# A nanobody against a Nonlabens sorting-domain protein

The starting design is a nanobody (VHH) that rests its third binding loop, CDR3, against the strands of its target, a secretion system C-terminal sorting domain-containing protein from Nonlabens. All structures and outcomes here come from computation, not from experiment.

Target sequence: MKILILSFLLGVMGFSSNAIPLEQPTTVHFQLVQKPEKMTLLANPIKDGTLKLSFEHVRSESVNVVIINSLGKRVFESKRSLNNQTQVFDVSSLASGIYFLRVNTDQSNFVKKLIVQ

Starting nanobody: QVQLQESGGGLVQAGGSLKLSCTASGLISSLDAMGWFRQIARKKREFVASIRLSDGSTNYLDSVKGRFIISRDDAKNTLYLQMNSLKPEDTAVYYCAATEVWLFIGDSGWYSYWGQGTQVTVSS

Predicted structure:
């Protein structure tokens, strides 16, 4: 976040060691930097009727999984507790074609084109 | 992974113009669309404009239509938002966003990649 630093403090390079209460007008609130949440779609195209998702650094207890067909209709929806890093869903009811996968956590949206064969 | 970096925000008087930029890097060949959202504190992000990467189709929030122009430079992997005739109500943090799926142009839940935001302030 370089915007806040640039606009206020060049003139306070005054050489008093305590001249810069930098935290007040230009406080950069460095939140603890956490690694971004990540989802990997482990197989695409899907050839065995199973959707396999791997999650890293996800802080939510569950995820919501939605699949939409090419006509915009929801054809699969599931909420899954994240009790391990890999989640497997039975999507064998889906016909061959192009679909759109949305997986939401509390903090992130993961959106992928899904190909079913 | 796709990374988005916005620039071009600032302070401008009403009636003025700004041009926002958003540079995309990483695995950008998977992207289907890019767009701009804006946020006034604690409100949901509001859709502003989008462009479909395959054919250049655009969509705009009604209140910015005719004043804002979304465009991109494929050679630089850069998305632009030209903002003209700015009004105080355009004051917001503007976010660049990208998605692999162009389905719901106004729904931020269908955009996976986001920049850090750039502040636009329009004084009266």
């Amino acid at each position: 976040m370089k915007i806040l630093i640039l606009s206020f403090l060049l003139g306070v390079m005054g050489f008093s060691s305590n001249a810069i209460p930098l935290e007040q007008p230009t406080t950069v609130h460095f939140q603890l930097v956490q690694k971004p949440e990540k989802m990997t779609l482990l197989a695409n195209p899907i050839k065995d009727g199973t959707l396999k998702l791997s999650f890293e650094h996800v802080r939510s207890e569950s995820v919501n999984v939605v699949i939409i067909n090419s006509l915009g209709k929801r054809v699969f929806e599931s909420k899954r507790s994240l009790n391990n890093q890999t989640q497997v869903f039975d999507v064998s009811s889906l016909a061959s074609g192009i679909y759109f996968l949305r997986v939401n956590t509390d903090q992130s949206n993961f959106v992928k084109k899904l190909i079913v064969q | 992974q796709v990374q988005l970096q916005e620039s071009g925000g600032g302070l401008v008087q009403a009636g003025g113009s700004l041009k926002l930029s958003c540079t995309a890097s990483g695995l950008i060949s998977s992207l289907d669309a890019m767009g701009w959202f804006r946020q006034i504190a604690r409100k949901k992000r509001e859709f502003v404009a989008s462009i479909r990467l395959s054919d250049g189709s655009t969509n705009y929030l009604d209140s910015v239509k005719g004043r804002f122009i979304i465009s991109r430079d494929d050679a630089k992997n850069t998305l632009y938002l030209q903002m003209n005739s700015l009004k105080p109500e355009d004051t917001a943090v503007y976010y660049c966003a990208a998605t692999e799926v162009w389905l719901f142009i106004g729904d931020s839940g269908w955009y996976s990649y986001w920049g850090q935001g750039t502040q636009v302030t329009v004084s009266s």

Residues are numbered sequentially along each chain, not by an antibody scheme, and every mutation is in the binder.

The binder's Val101, Leu103, Phe104 and Trp110 cover a largely nonpolar patch formed by target Ile68, Phe100 and Val111, with target Arg102 and Lys112 alongside. Binder Ser108, Tyr111 and Ser112 hydrogen-bond to target Asn109, and binder Glu100 forms a salt bridge with target Lys112. Each step modifies the running best, initially this design, and is compared with it.

## CDR3 on the target's strands

Step 1 changes Gly109 to Leu. The glycine only grazes target Arg102, Asn104, Asn109 and Val111. When this mutation is applied, contact with the target is predicted to strengthen, and the variant becomes the running best. The leucine lies against target Arg102 and Asn104 and makes a backbone hydrogen bond to the latter. Arginine has a hydrocarbon stem beneath its charged tip, so leucine probably buries surface that glycine leaves open.

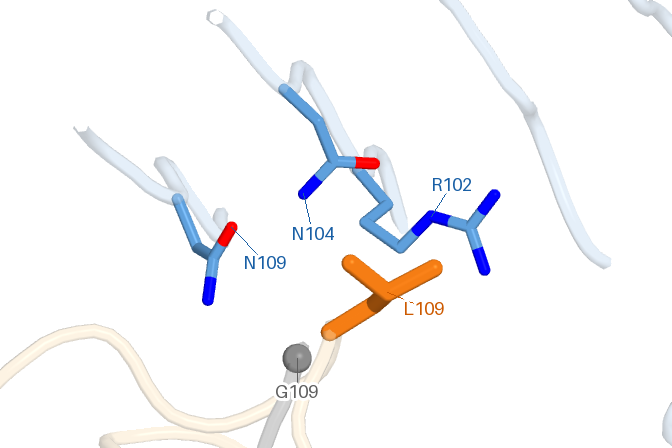
Gly109 to Leu beside target Arg102, Asn104 and Asn109, with the old side chain gray, the new one orange and target residues blue. Each close-up shows one of several predicted models, with close polar atoms joined by dashes; some don't hold up in repeat predictions, and the text doesn't count them.

Step 2 changes Val101 to Phe and Ile105 to Glu. The valine rests on target Phe100 and Val111, while the isoleucine has no lasting contact. With this pair, the modelled association seems to improve, and both are carried forward. The new ring also reaches target Lys112 and Lys113, and binder Phe104 gains contact with target Phe100. Glu105 stays clear of the target. Broader packing is a plausible cause, though neither mutation is tested alone.

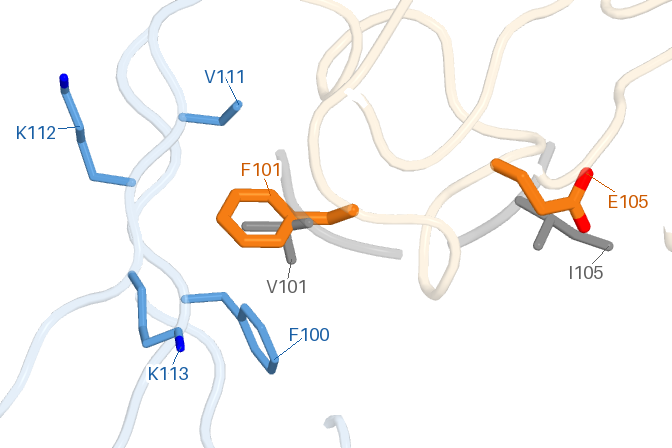
Val101 to Phe and Ile105 to Glu, shown with target Phe100, Val111, Lys112 and Lys113.

Step 3 changes Phe101 to Tyr, Ser108 to Arg and Leu109 to Ser. The phenylalanine spans target Phe100 and Val111 through Lys113, the serine bonds to target Asn109, and the leucine covers target Arg102 and Asn104. With these installed, the binder is expected to prove far inferior. Tyr101 trades packing on the target lysines for a hydrogen bond to the Lys113 backbone. Arg108 keeps the backbone bond, and Ser109 adds a hydrogen bond to target Arg102 but stops packing on Asn104. The new bonds apparently fail to repay the lost packing.

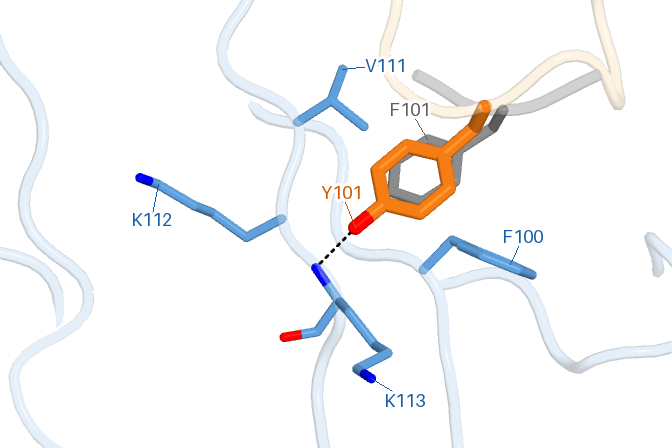
Phe101 to Tyr near target Phe100, Val111, Lys112 and Lys113.

Step 4 changes Phe101 to Leu and Leu109 to Phe, exchanging the residues over target Phe100 and target Arg102. When the swap is applied, predicted contact weakens sharply. No reliable pose emerges, so there are no contacts to explain the loss. Both positions stay hydrophobic, which suggests that shape matters at one or both.

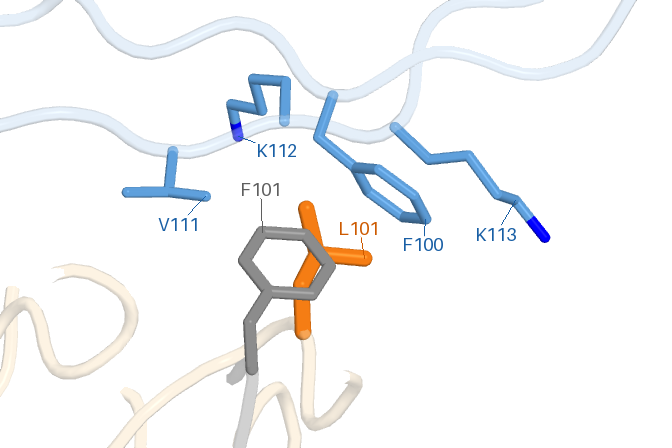
Phe101 to Leu, shown with target Phe100, Val111, Lys112 and Lys113.

Step 5 changes Phe104 to Ala, removing a ring that rests on target Ile68 and Phe100. With alanine there, the computed association seems to deteriorate. Ala104 makes no lasting contact and the pose shifts: binder Phe101 leaves target Val111, Lys112 and Lys113 and meets Ile68, while binder Asp107 pairs with target Arg102. A bulky residue here may help hold the loop in place.

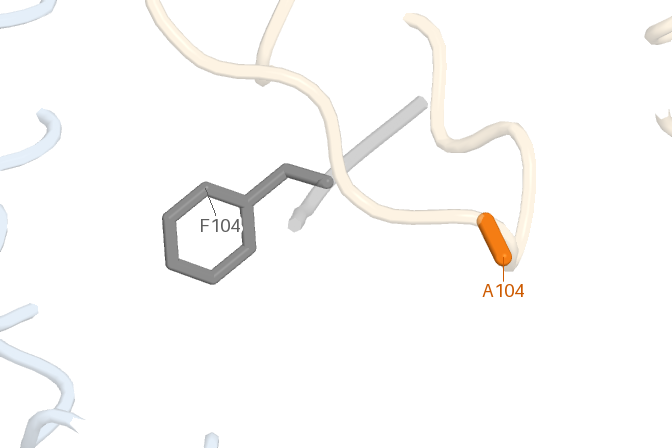
Phe104 to Ala, with the old binder laid onto the new pose and no target residue near enough to draw.

Step 6 changes Leu109, which lies on target Arg102 and Asn104, to Glu. With glutamate installed, the binder is predicted to be inferior. Glu109 keeps the backbone bond, packs on target Arg102 and forms a salt bridge with it, but no longer packs on Asn104. Surface salt bridges compete with water, and this one seems worth less than leucine's fit.

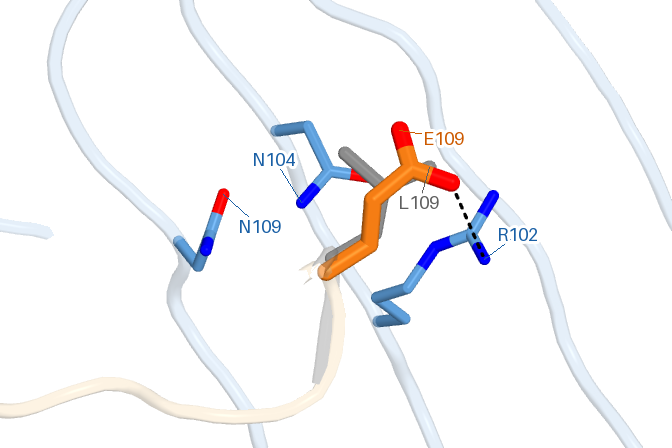
Leu109 to Glu beside target Arg102, Asn104 and Asn109.

Step 7 combines Leu109 to Glu with Phe101 to Val, altering the residues over target Arg102 and Asn104 and over target Phe100 and the lysines. When both are applied, modelled contact should weaken. Glu109 behaves as before, and Val101 reaches only target Phe100 and Val111. Binder Glu100 pairs with target Lys112 and binder Leu103 meets target Ile68, but binder Phe104 leaves target Phe100. The glutamate is unfavorable alone, so valine's share is unclear.

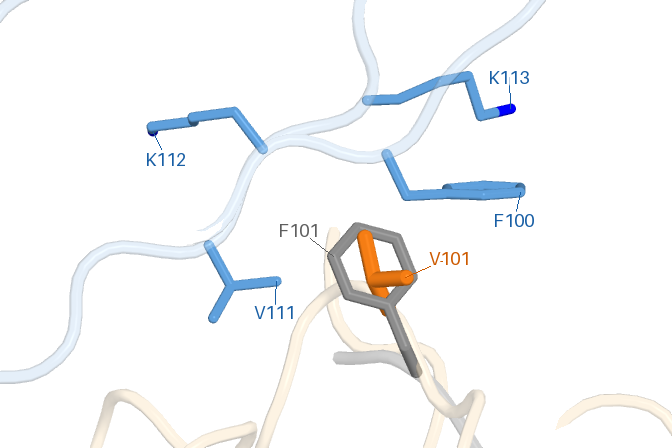
Phe101 to Val near target Phe100, Val111, Lys112 and Lys113.

## CDR1 and the flanks of CDR3

Step 8 changes Asp32 to Glu in CDR1, where the aspartate makes no persistent contact with the target. With this longer acid, the predicted association seems to deteriorate. Glu32 makes none either, so the contacts do not explain the result.

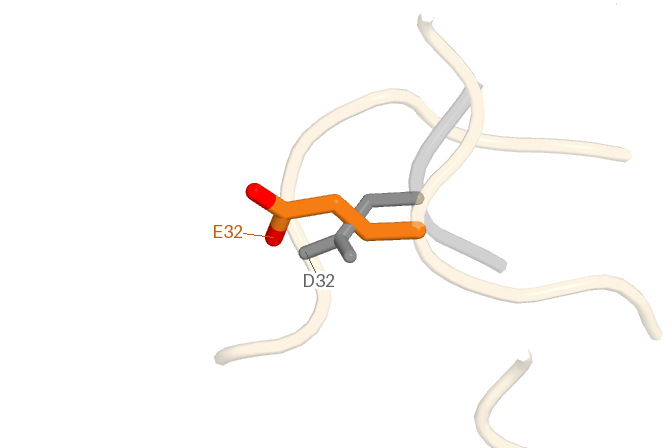
Asp32 to Glu, with no target residue close enough to draw.

Step 9 changes Asp107 to Glu and Tyr111 to Arg. The aspartate just brushes target Arg102, and the tyrosine makes a backbone hydrogen bond to target Asn109. With both installed, the binder is expected to be much inferior, and it has no dependable pose. A backbone bond still needs the loop to be positioned correctly, and either mutation could disturb that.

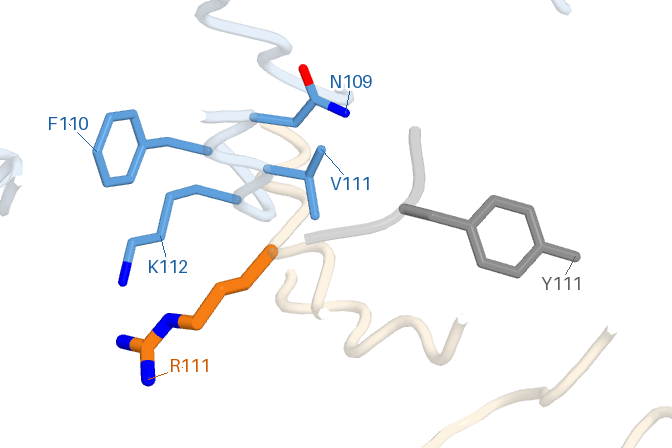
Tyr111 to Arg, laid onto the earlier design's pose beside target Asn109, Phe110, Val111 and Lys112.

Step 10 changes Phe101 to Val, Ser108 to Pro and Leu109 to Gly. The old residues contact the target around Phe100, Asn109 and Arg102, respectively. When all three are applied, computed contact weakens greatly. The backbone bonds to target Asn109 and Asn104 survive, and binder Asp107 pairs with target Arg102. However, Val101 misses the target lysines, Gly109 offers no packing, and binder Phe104 leaves target Phe100. Backbone bonds appear unable to replace side-chain coverage.

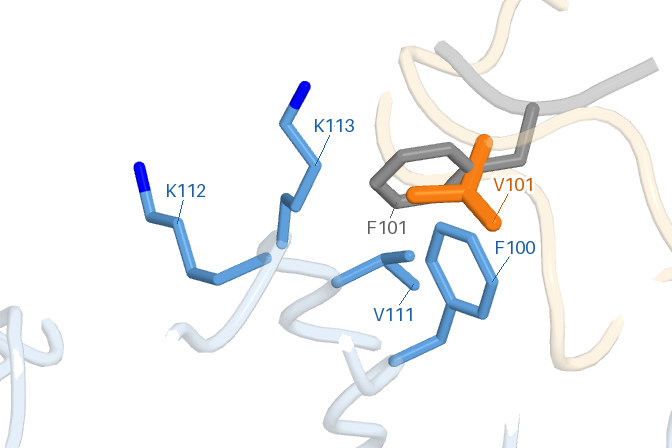
Phe101 to Val, shown with target Phe100, Val111, Lys112 and Lys113.

Step 11 changes Phe101 to Leu, Leu103 to Met and Ser112 to Asp. The first two rest on target Phe100, and the serine bonds to the backbone of target Asn109. With this trio, the modelled association seems to deteriorate severely, and no trustworthy pose remains. Aspartate cannot donate a side-chain hydrogen bond as serine can, but Leu101 also appears in the poorly placed variant of step 4, so the cause is unresolved.

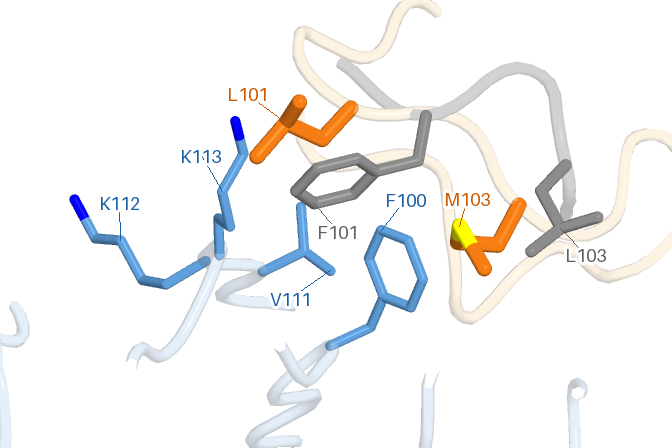
Phe101 to Leu and Leu103 to Met, laid onto the earlier pose near target Phe100, Val111, Lys112 and Lys113.

Step 12 changes Phe101 to Tyr and Ser112 to His. The ring spans target Phe100 and Val111 through Lys113, and the serine bonds to target Asn109. With these installed, the binder is predicted to prove far inferior. His112 keeps that bond and adds packing on target Phe110. Tyr101 again bonds to the target's Lys113 backbone and gives up packing on the lysines. This repeat casts suspicion on tyrosine without isolating it.

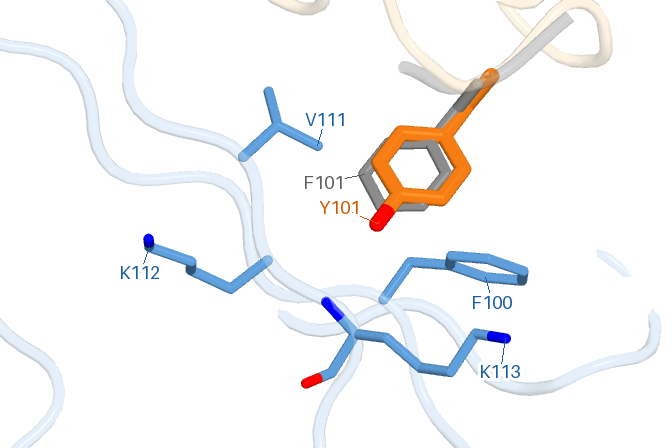
Phe101 to Tyr beside target Phe100, Val111, Lys112 and Lys113.

Step 13 changes Phe101 to Glu, Phe104 to Ile and Ser112 to Arg. Both rings touch target Phe100, while the serine bonds to target Asn109. When these are applied, contact is expected to weaken drastically, and the binder cannot be placed with confidence. Despite the nearby target lysines, a charge over Phe100 and Val111 may be costly, though the other mutations could contribute.

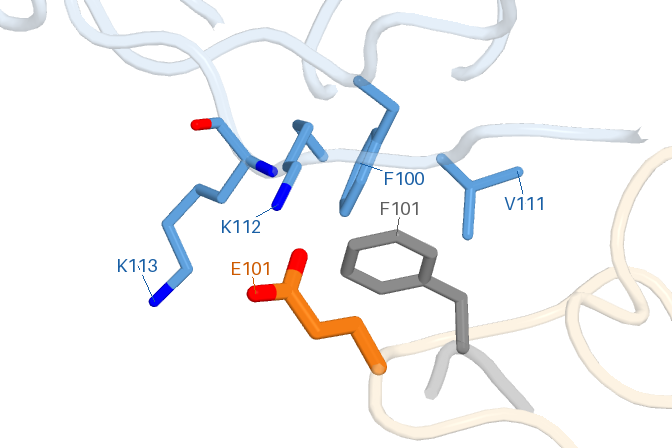
Phe101 to Glu, laid onto the earlier pose near target Phe100, Val111, Lys112 and Lys113.

## Around target Arg102 and Phe100

Step 14 changes Leu109, the cover for target Arg102 and Asn104, to Asn. With asparagine, the predicted association seems to deteriorate steeply. The new residue keeps the backbone bond and touches target Arg102, but loses the packing on Asn104. Asparagine resembles leucine in size, which points to nonpolar character as what counts. Glutamate's milder loss may reflect partial compensation by its salt bridge.

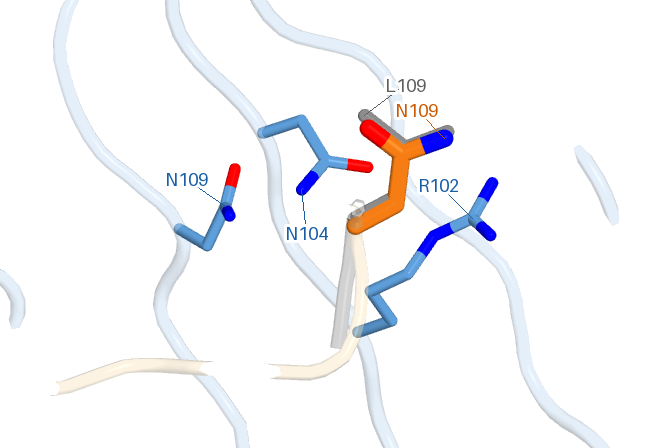
Leu109 to Asn beside target Arg102, Asn104 and Asn109.

Step 15 changes Phe101 to Glu, Trp110 to Tyr and Ser112 to Gln. The tryptophan lies across target Ile68, Phe100, Leu101, Arg102 and Val111. The phenylalanine shares target Phe100 and Val111 with it, and the serine bonds to target Asn109. With these installed, the binder should prove greatly inferior by prediction, and it lacks a credible pose. Nonpolar coverage probably shrinks, but no single mutation can be blamed.

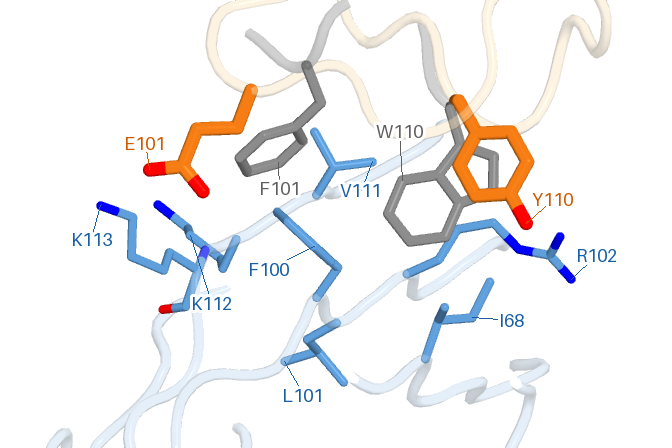
Trp110 to Tyr and Phe101 to Glu, laid onto the earlier pose near target Ile68, Phe100, Arg102, Val111 and Lys112.

Step 16 changes only Trp110, with its broad footing on the patch around target Phe100, to Gln. When this is applied, computed contact weakens sharply, and no reliable pose is found. A flexible polar side chain presumably cannot replace the wide, flat indole ring, which marks tryptophan as a likely anchor.

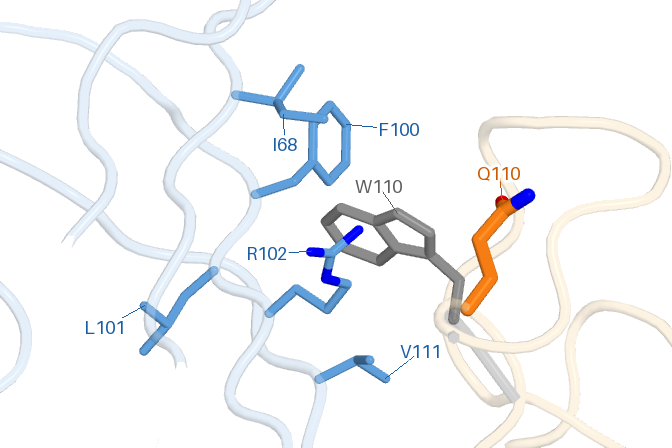
Trp110 to Gln, laid onto the earlier pose near target Ile68, Phe100, Leu101, Arg102 and Val111.

Step 17 changes Phe101 to Arg and Phe104 to Ile. Both rings touch target Phe100, the first extending to the target lysines and the second to target Ile68. With this pair, the modelled association seems to deteriorate badly, leaving the pose uncertain. Arginine could be repelled by target Lys112 and Lys113, but Ile104, also present in step 13, may be responsible too.

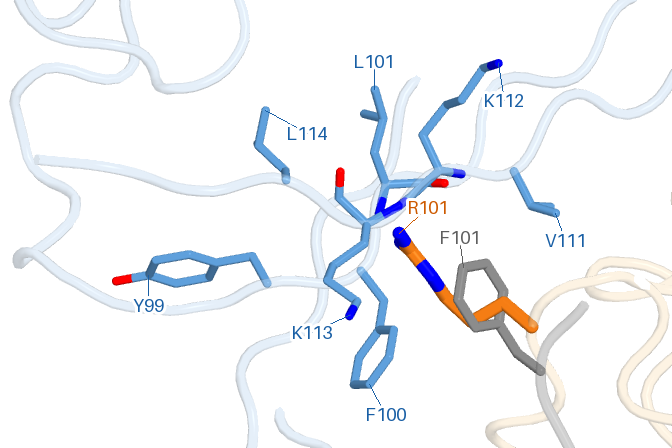
Phe101 to Arg, laid onto the earlier pose near target Phe100, Val111, Lys112 and Lys113.

Step 18 changes Leu31 to Ile in CDR1, along with Phe101 to Ile and Trp102 to Tyr. Only the phenylalanine has steady contacts, with target Phe100, Val111, Lys112 and Lys113. With these installed, the binder is predicted to be superior, and it becomes the running best. Ile101 keeps all those contacts except Lys113, while Ile31 and Tyr102 stay off the target. Binder Phe104 loses target Ile68 and Phe100. The contacts do not explain the gain, which could involve loop shape and belongs to the three mutations together.

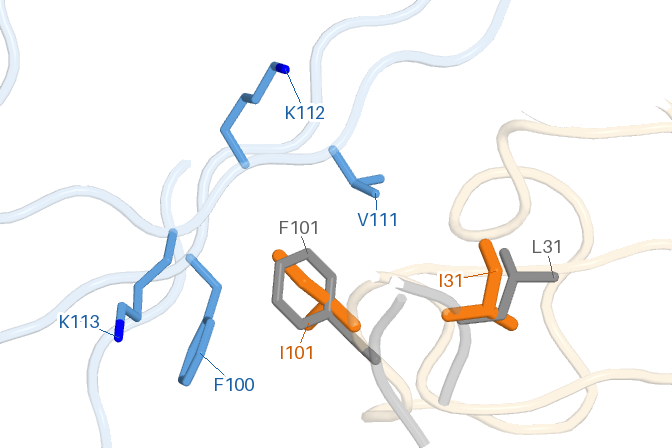
Phe101 to Ile and Leu31 to Ile, shown with target Phe100, Val111, Lys112 and Lys113.

## The whole interface

The design from step 18 is the best overall, with a confidently modelled interface and predicted binding far better than at the start. It carries Leu31 to Ile, Val101 to Ile, Trp102 to Tyr, Ile105 to Glu and Gly109 to Leu.

Final sequence: QVQLQESGGGLVQAGGSLKLSCTASGLISSIDAMGWFRQIARKKREFVASIRLSDGSTNYLDSVKGRFIISRDDAKNTLYLQMNSLKPEDTAVYYCAATEIYLFEGDSLWYSYWGQGTQVTVSS

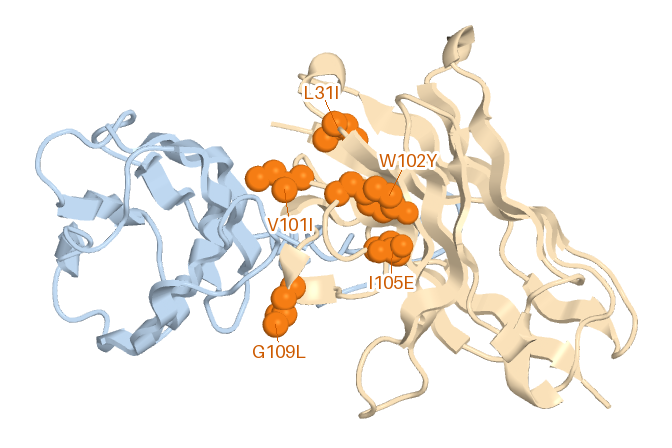
The final complex, with the target pale blue, the binder pale orange and side chains that differ from the start as orange spheres.

The predictions favor a CDR3 that covers the target's strands with well-fitted nonpolar side chains. Binder position 110 suits tryptophan, lying across target Ile68, Phe100, Arg102 and Val111, and position 109 suits leucine, against target Arg102 and Asn104. At binder position 101, isoleucine and phenylalanine appear in the favored designs, reaching from target Phe100 and Val111 to Lys112. Binder Leu103 adds cover on target Phe100, while binder Ser108, Tyr111 and Ser112 maintain the hydrogen bonds to target Asn109.

The predictions argue against glutamate or asparagine at binder position 109, glutamine at 110 and glutamate at 32. They also disfavor alanine at 104, although the phenylalanine there ends without steady target contact. Leucine, tyrosine or a charge at 101, and replacements for Ser112, fare poorly but are tested only in combination. Above all, the predictions discourage trading nonpolar packing on this target for an extra hydrogen bond or salt bridge.